Mutations at the interface of a minibinder for a GatB/YqeY domain protein

The target is a GatB/YqeY domain-containing protein from Alphaproteobacteria: MREQLAKALNDAVKQQDKRRISTLRLVQTAIKDRDIANRGAGKDPVSDEDILQILVKMAKQRQESAKAFEEGNRLELAEQERQEIVIISEFLPKPLGEADLQKVCAQVVHEVGADGLRDMGRCMNALKEKFPGRMDFGKASGIVKGMLR

The starting design is a minibinder of 81 residues: SFYELIYILGREGFASMPDEELLRLAVRLFNKLSDYDEALDALESGDVSGEEAAEAEIELAVSHRAAQRIIREIREILAAQ

Predicted starting complex, target first:
């Protein structure tokens, strides 16, 4: 993942794509901040799974700011936030198809040993950990809820 | 909220901001201060596991470092005016 991001940044510099350069530098900085914090706590360097969680959070916060800019009638700023979301999303895995989504939800319900709605939180946390950025977790929540009734 | 962040940064500073660059930095700063506050609340709740506390401490350090960098960037832009 780090090598993929570094290559993409180098390509963006060669293309003089200012928005892409700025966005990819923010991603690398976020990874470095977490590496430094992990080292201070005696933890391993940031993993690819950690990087995916960083990307998901960055995209989510930009979705929120784009909405705030729209509400404030700053449509040009909202569009800039959405352009950054597109760039970040290039490094997220493809969303699971509907059939695969049903299958992985069933697998997680089984692996967690879930047998009731009180287990929803454990199921959703497991899905988020195993499949970061690969599903609409609102849709997955509906599927898991149906399995647990 | 976005408006609370603008108030914290000072009304005179925002009156002189370039519209695009400083507003985006202000929003990013708000997000990091919110992350910091959430991590601090998690540590102070008293009912967190050792694993949850360690994760909150990591998030506290990350958000603090990022906020300091953003504040420095804002100061540099304002000083260049």
């Amino acid at each position: 993942m780090r090598e993929q991001l570094a290559k993409a940044l180098n390509d963006a510099v060669k293309q003089q794509d200012k928005r892409r350069i700025s966005t990819l530098r923010l991603v690398q900085t976020a990874i470095k901040d977490r590496d430094i914090a992990n080292r201070g706590a005696g933890k391993d360097p940031v993993s690819d799974e950690d990087i995916l969680q960083i990307l998901v959070k960055m995209a989510k916060q930009r979705q929120e700011s784009a909405k705030a800019f729209e509400e404030g009638n700053r449509l040009e700023l909202a569009e800039q936030e959405r352009q950054e979301i597109v760039i970040i999303s290039e490094f997220l895995p493809k969303p699971l198809g509907e059939a695969d989504l049903q299958k992985v939800c069933a697998q997680v319900v089984h692996e967690v040993g879930a047998d009731g709605l009180r287990d929803m939180g454990r199921c959703m946390n497991a899905l988020k950990e195993k499949f970061p950025g690969r599903m609409d977790f609102g849709k997955a929540s509906g599927i898991v809820k149906g399995m647990l009734r | 909220s976005f408006y609370e962040l603008i108030y914290i940064l000072g009304r005179e500073g925002f009156a002189s901001m370039p519209d695009e660059e400083l507003l985006r930095l202000a929003v990013r700063l708000f997000n990091k201060l919110s992350d910091y506050d959430e991590a601090l609340d998690a540590l102070e709740s008293g009912d967190v596991s050792g694993e949850e506390a360690a994760e909150a401490e990591i998030e506290l350090a990350v958000s603090h470092r990022a906020a300091q960098r953003i504040i420095r960037e804002i100061r540099e832009i304002l000083a260049a005016q």

The site is mostly helical. Binder helix 2 runs from a hydrophobic patch at target F69 and L77, past the acidic E81 and E84, to Q61 and K57. Binder helix 3 lies along target T29, D33, R34 and A37 and reaches K43 in a loop. All structures here, and all verdicts on whether binding gains, loses or holds, are computed rather than measured. Each trial mutates the parent sequence, meaning the best binder so far, and its mutations carry forward only if they improve on it.

Trial 1 combines V27->L, D35->M and E59->F and is predicted to weaken binding greatly. In the parent sequence, V27 touches target F69, D35 pairs with target K57 and hydrogen-bonds to Q61, and E59 pairs with target R34 and K57. The variant cannot be placed reliably, so its contacts are unknown. Replacing acids with hydrophobic groups beside basic target residues is a plausible cause.

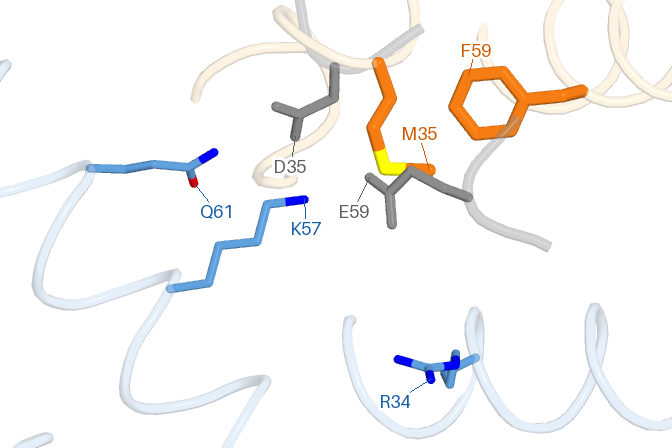
Binder D35->M and E59->F near target R34, K57 and Q61, with old side chains gray, new ones orange and target residues blue. Only one of the repeated predictions is pictured each time, with dashes for its possible hydrogen bonds; only those that persist from model to model count as bonds in the text.

Trial 2, D19->E with R69->K, is disfavored by the calculation. Binder E19 gains a salt bridge to target R74. K69 keeps the bridge to target D33 but loses the arginine's contact with T29, and binder R65 comes away from target I36. Conserving charge may not be enough where arginine also supplies packing.

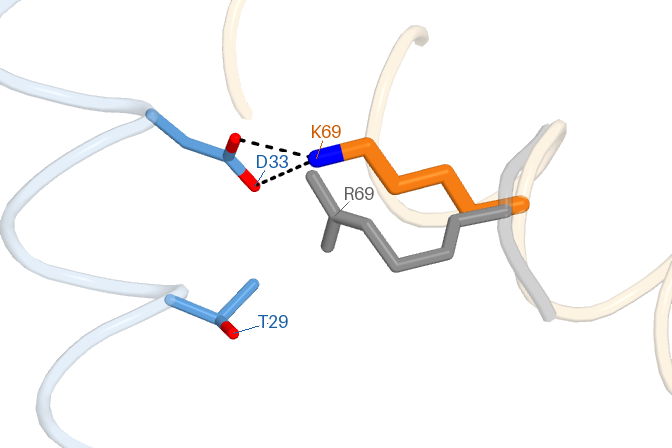
Binder R69->K with target T29 and D33.

Trial 3 makes E20->T, D35->V and A61->R, a set predicted to be deleterious. T20 still meets target L77 but gives up the hydrogen bond to Q80. Valine cannot reproduce the polar bonds from D35 to target K57 and Q61, and R61 only grazes target A37, G40 and A41. The lost polar interactions appear to go uncompensated.

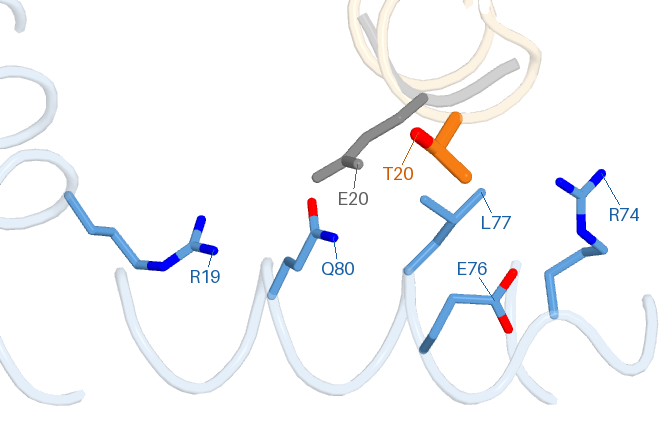
Binder E20->T with target R74, E76, L77 and Q80.

In trial 4, E20->Y, R28->K and A66->I are strongly disfavored. The parent sequence sets E20 against target L77 and Q80, bridges R28 to target E81 and E84, and leaves A66 just within reach of target D33. No dependable complex emerges for the variant, so the contacts cannot show which mutation matters.

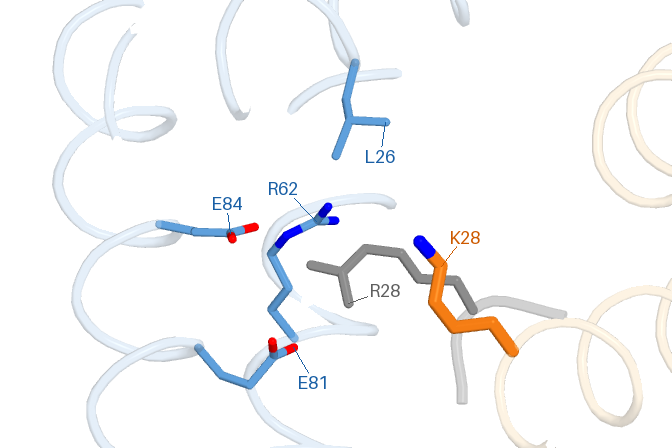
Binder R28->K, overlaid on the earlier design's pose, with target L26, R62, E81 and E84.

Trial 5 introduces L23->I and I58->L and is predicted to be neutral. I23 adds target F69 to the existing L77 contact, while L58 lies against target R34, A37 and K43 as the isoleucine does. Both sites seem to tolerate a change in hydrophobic branching. The starting design remains the parent sequence.

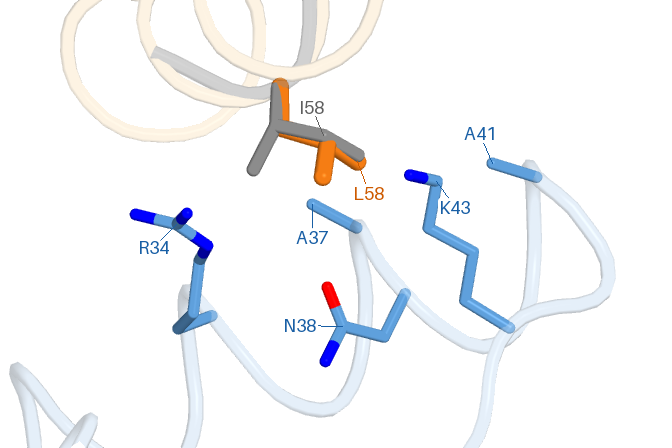
Binder I58->L with target R34, A37 and K43.

Trial 6 brings together D19->W, R24->M and N31->W and is predicted to strengthen binding. R24 forms salt bridges with target E81 and E84 but sits near the like charge of target R19. M24 gives up both attraction and repulsion and rests against target F69, L77 and E81. W31 keeps the asparagine's contact with target Q61, spreads its larger ring onto E64 and hydrogen-bonds to S65. W19, like D19, has no persistent partner. Broader packing along helix 2 may explain the gain, though no mutation is isolated. All three enter the parent sequence.

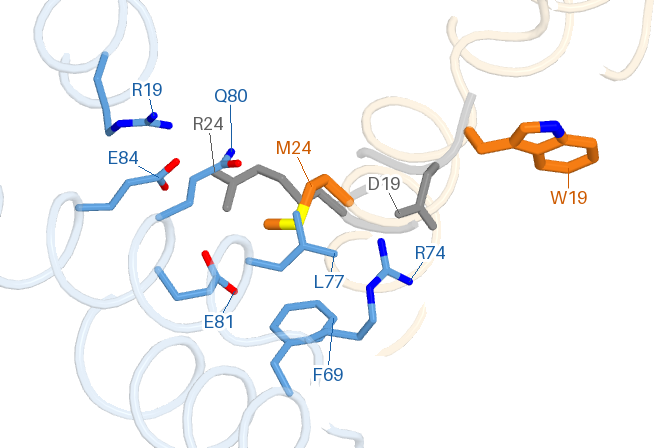
Binder R24->M and D19->W with target R19, F69, R74, L77, E81 and E84.

Trial 7, with M24->Q, E59->D and R65->N, is predicted to be highly deleterious. Q24 trades packing against target F69, L77 and E81 for a hydrogen bond to Q80. The shorter D59 reaches target R34 but no longer K57, and N65 loses target D33 and I36. Binder R28 also drops its bridge to target E81, and binder I58 shifts from target A37 to A41. Reduced reach and hydrophobic contact probably share the blame.

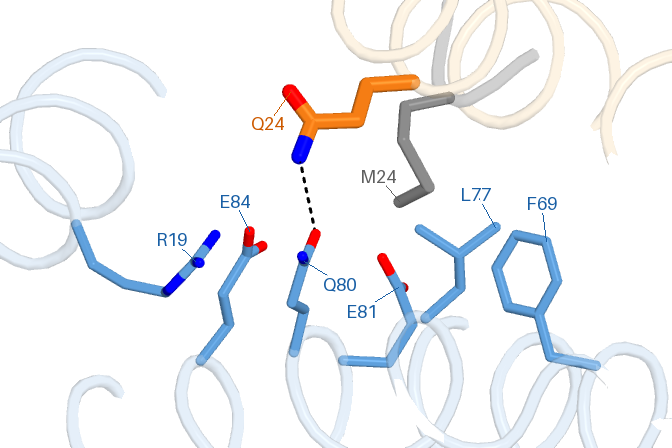
Binder M24->Q with target F69, L77, Q80 and E81.

Trial 8 substitutes V27->F, R28->F and E59->Y, and the calculation disfavors it heavily. The variant has no trustworthy placement. Aromatic rings cannot replace the salt bridges from R28 to target E81 and E84 or from E59 to target R34 and K57, which may be the cause. Whether F27 suits target F69 stays open.

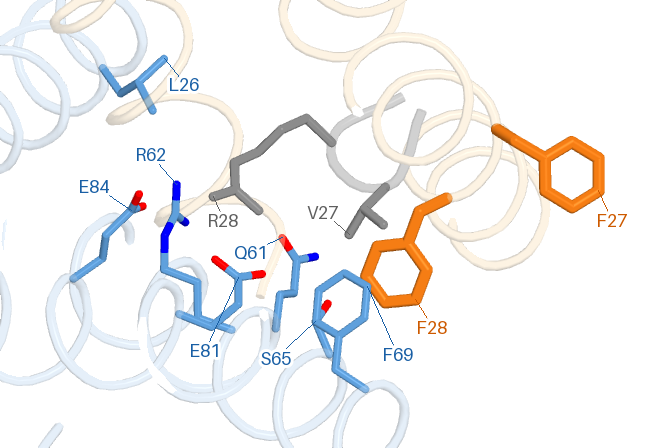
Binder R28->F and V27->F, overlaid on the earlier design's pose, with target R62, F69, E81 and E84.

For trial 9, M24->K and W31->S, the prediction is much weaker binding. The new contacts are uncertain, but lysine brings a charge to a position facing target F69 and L77, and serine is probably too small to cover target Q61 and E64 as tryptophan does.

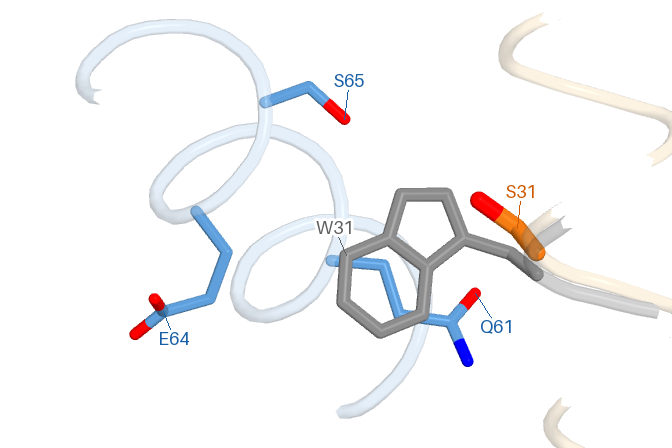
Binder W31->S, overlaid on the earlier design's pose, with target Q61, E64 and S65.

Trial 10 pairs R28->N with I58->L and is strongly disfavored. N28 loses the bridges to target E81 and E84 and merely brushes L26 and R62. L58 keeps target A37 and K43 but loses R34, and binder V27 parts from target F69. Since I58->L is tolerated in trial 5, removing the arginine is the likelier cause.

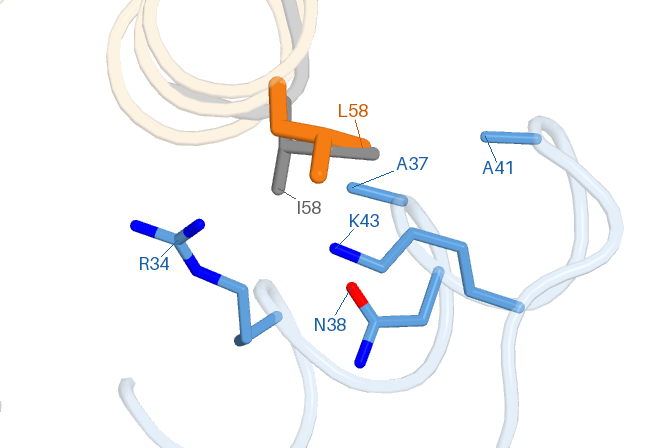
Binder I58->L beside target R34, A37 and K43.

Trial 11 makes R28->E, E59->M and A66->R, which are predicted to weaken binding severely. No reliable structure results. E28 would face target E81 and E84 with a like charge, M59 cannot pair with target R34 or K57, and any attraction between R66 and target D33 seems insufficient to compensate.

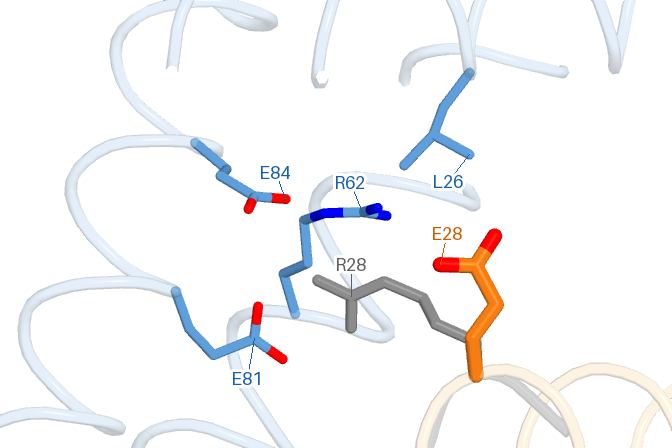
Binder R28->E, overlaid on the earlier design's pose, with target R62, E81 and E84.

Trial 12, E20->D with V27->M, is predicted to be beneficial. D20 does what E20 does in the parent sequence, pairing with target R74 and touching L77 near the acidic E76. M27 retains target F69 and extends to S65, although binder L23 loses a contact with target F69. The longer, flexible methionine is the more apparent explanation, but the mutations are not tested apart. Both join the parent sequence.

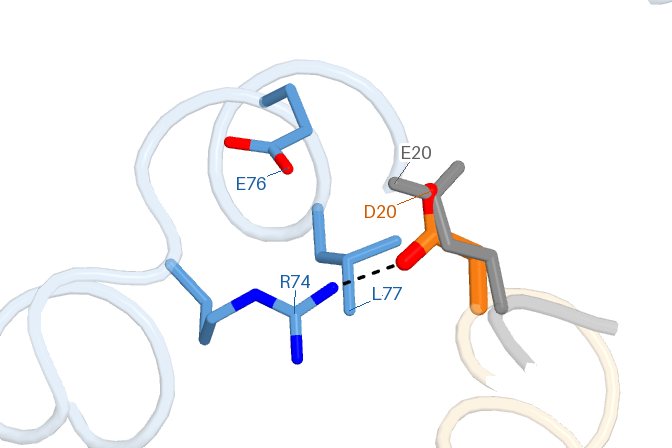
Binder E20->D with target R74, E76 and L77.

In trial 13, F2->L and A54->R leave predicted binding about the same. Position 2, on binder helix 1, has no lasting target contact with either residue. R54 reaches target A41 and K43, which alanine does not, and binder E51 gains a salt bridge to target K43. These peripheral contacts bring no evident benefit.

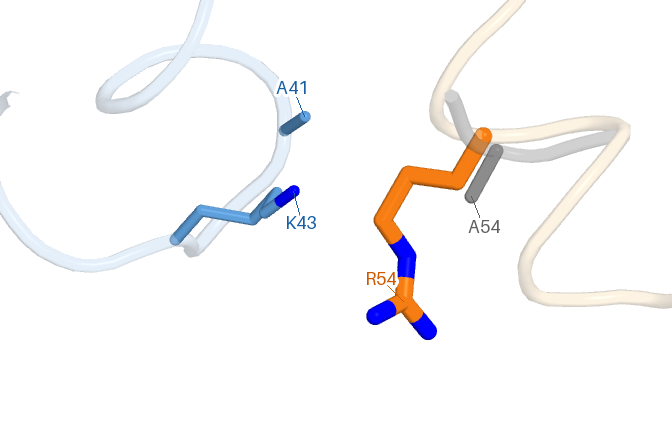
Binder A54->R with target A41 and K43.

Trial 14 combines L23->A with A54->R and is neutral in the calculation. Leucine's packing against target L77 dwindles to glancing contact with F69, R74 and L77. R54 again meets target A41 and K43, close to the lysine's like charge, and binder E51 pairs with that lysine. Either L23 contributes little or the new contacts offset its loss.

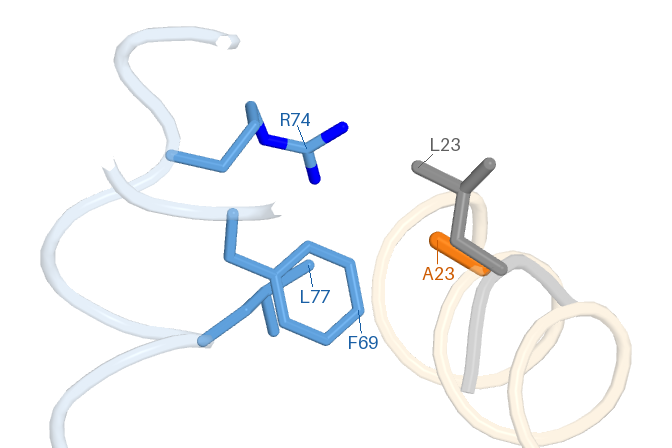
Binder L23->A with target F69, R74 and L77.

Trial 15 introduces W31->L, D35->W and E55->Y, with a large predicted loss of binding. In the parent sequence, W31 covers target Q61, E64 and S65, D35 engages target K57 and Q61, and E55 pairs with target R34 and K43. The variant's binding mode is unresolved, but losing the ring at 31 along with both acids could account for the result.

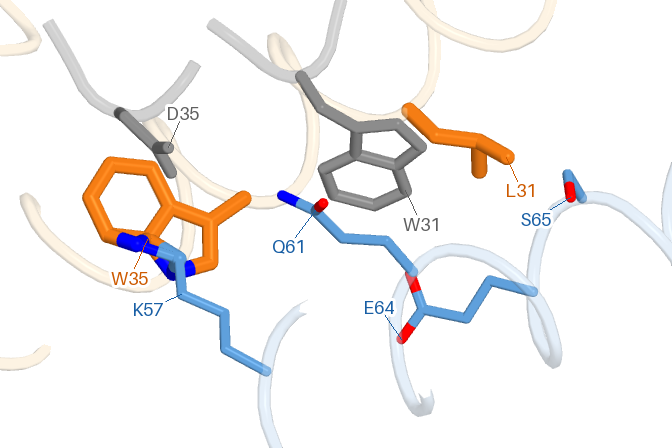
Binder W31->L and D35->W with target K57, Q61, E64 and S65.

Trial 16, comprising M24->R, S34->T and A54->R, is predicted to be neutral. R24 preserves methionine's packing against target F69, L77 and Q80, hydrogen-bonds to Q80 and bridges to E81 and E84, again near target R19. Binder R28 loses its bridge to target E81. Position 34 stays off the interface, and the R54 and E51 contacts recur. Tolerance of arginine here suggests that R24->M is not the main source of the gain in trial 6.

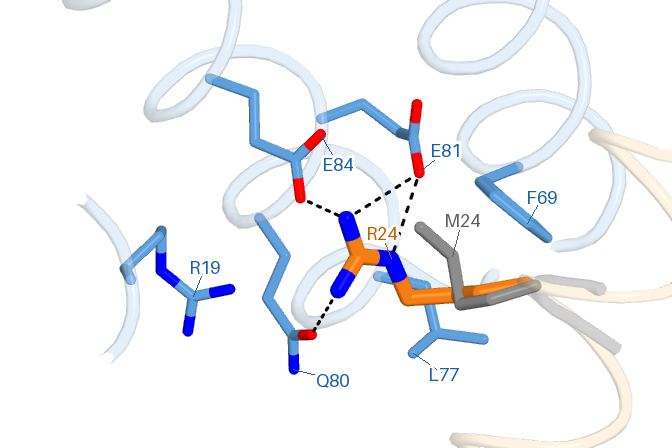
Binder M24->R with target R19, F69, L77, Q80, E81 and E84.

Trial 17 makes M24->P, W31->N and V62->N and is sharply disfavored. The calculation finds no convincing arrangement of the complex. Proline may distort helix 2 opposite target F69 and L77, N31 offers less surface than tryptophan, and N62 makes a polar group of the valine that lies against target D33 and R34.

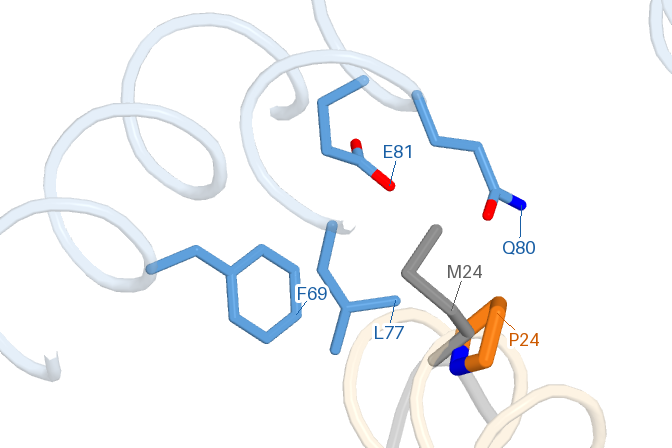
Binder M24->P, overlaid on the earlier design's pose, with target F69, L77, Q80 and E81.

In trial 18, R28->K and A66->H are predicted to weaken binding. K28 stays near the positive target R62 yet fails to pair with E81 or E84, and binder M24 loses target Q80. H66, like alanine, only skims target D33. This points to a need for arginine's reach and broad guanidinium group, beyond charge alone.

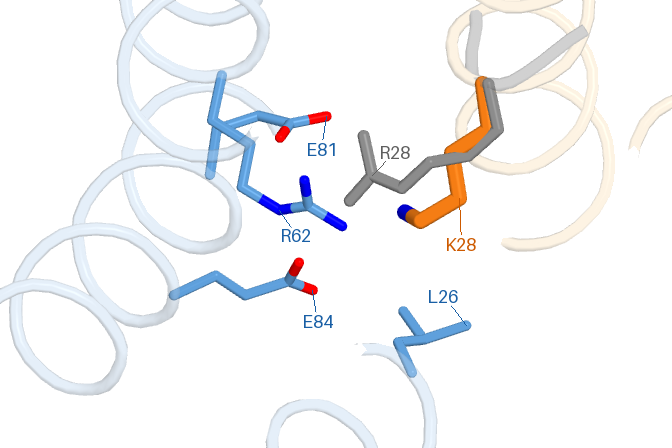
Binder R28->K with target L26, R62, E81 and E84.

Trial 19 combines L9->G, M24->R and A54->R, and the calculation neither favors nor disfavors it. Binder position 9 is off the interface, and R54 touches target A41 and K43. R24 keeps the packing against target F69, L77 and Q80 and takes over the bridges to E81 and E84 from binder R28, which now rests on target L26. The acidic pair may accept an arginine from either position.

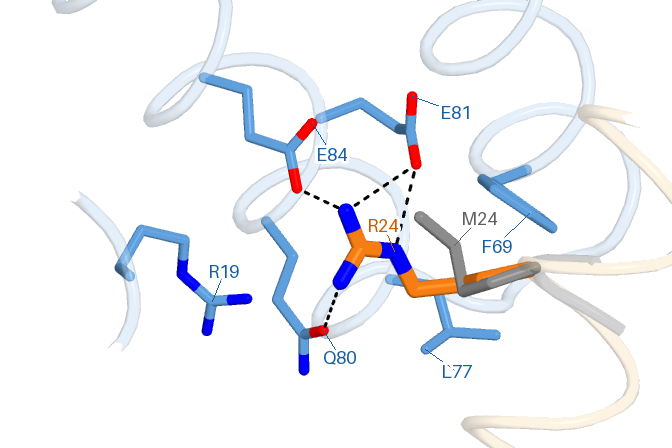
Binder M24->R beside target R19, F69, L77, Q80, E81 and E84.

The best design overall comes from trial 12, carries D19->W, E20->D, R24->M, V27->M and N31->W, and has a confidently predicted interface: SFYELIYILGREGFASMPWDELLMLAMRLFWKLSDYDEALDALESGDVSGEEAAEAEIELAVSHRAAQRIIREIREILAAQ

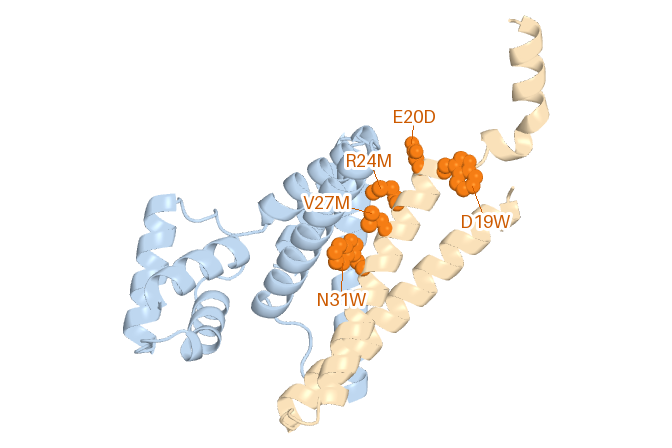
The whole final complex, with the target pale blue, the binder pale orange and side chains that differ from the start as orange spheres.

On binder helix 2, the predictions favor substantial packing side chains among well-matched charges. That means tryptophan at 31 against target Q61, E64 and S65, methionine at 27 against target S65 and F69, and methionine or arginine at 24 over target F69 and L77. They favor arginine at 28 facing target E81 and E84, aspartate at 35 for target K57 and Q61, and an acid at 20 near target R74. On helix 3, they favor keeping glutamates at 55 and 59 for target R34, K43 and K57, aliphatic residues at 58 and 62, and arginines at 65 and 69 around target D33.

Every trial changes several residues, so these preferences are inferences. The calculation disfavors every variant that replaces binder R28, even with lysine, as well as those that replace D35 or E59, shrink W31, or put lysine, glutamine or proline at 24. Binder position 23 appears permissive, and extra contacts from position 54 bring no predicted gain.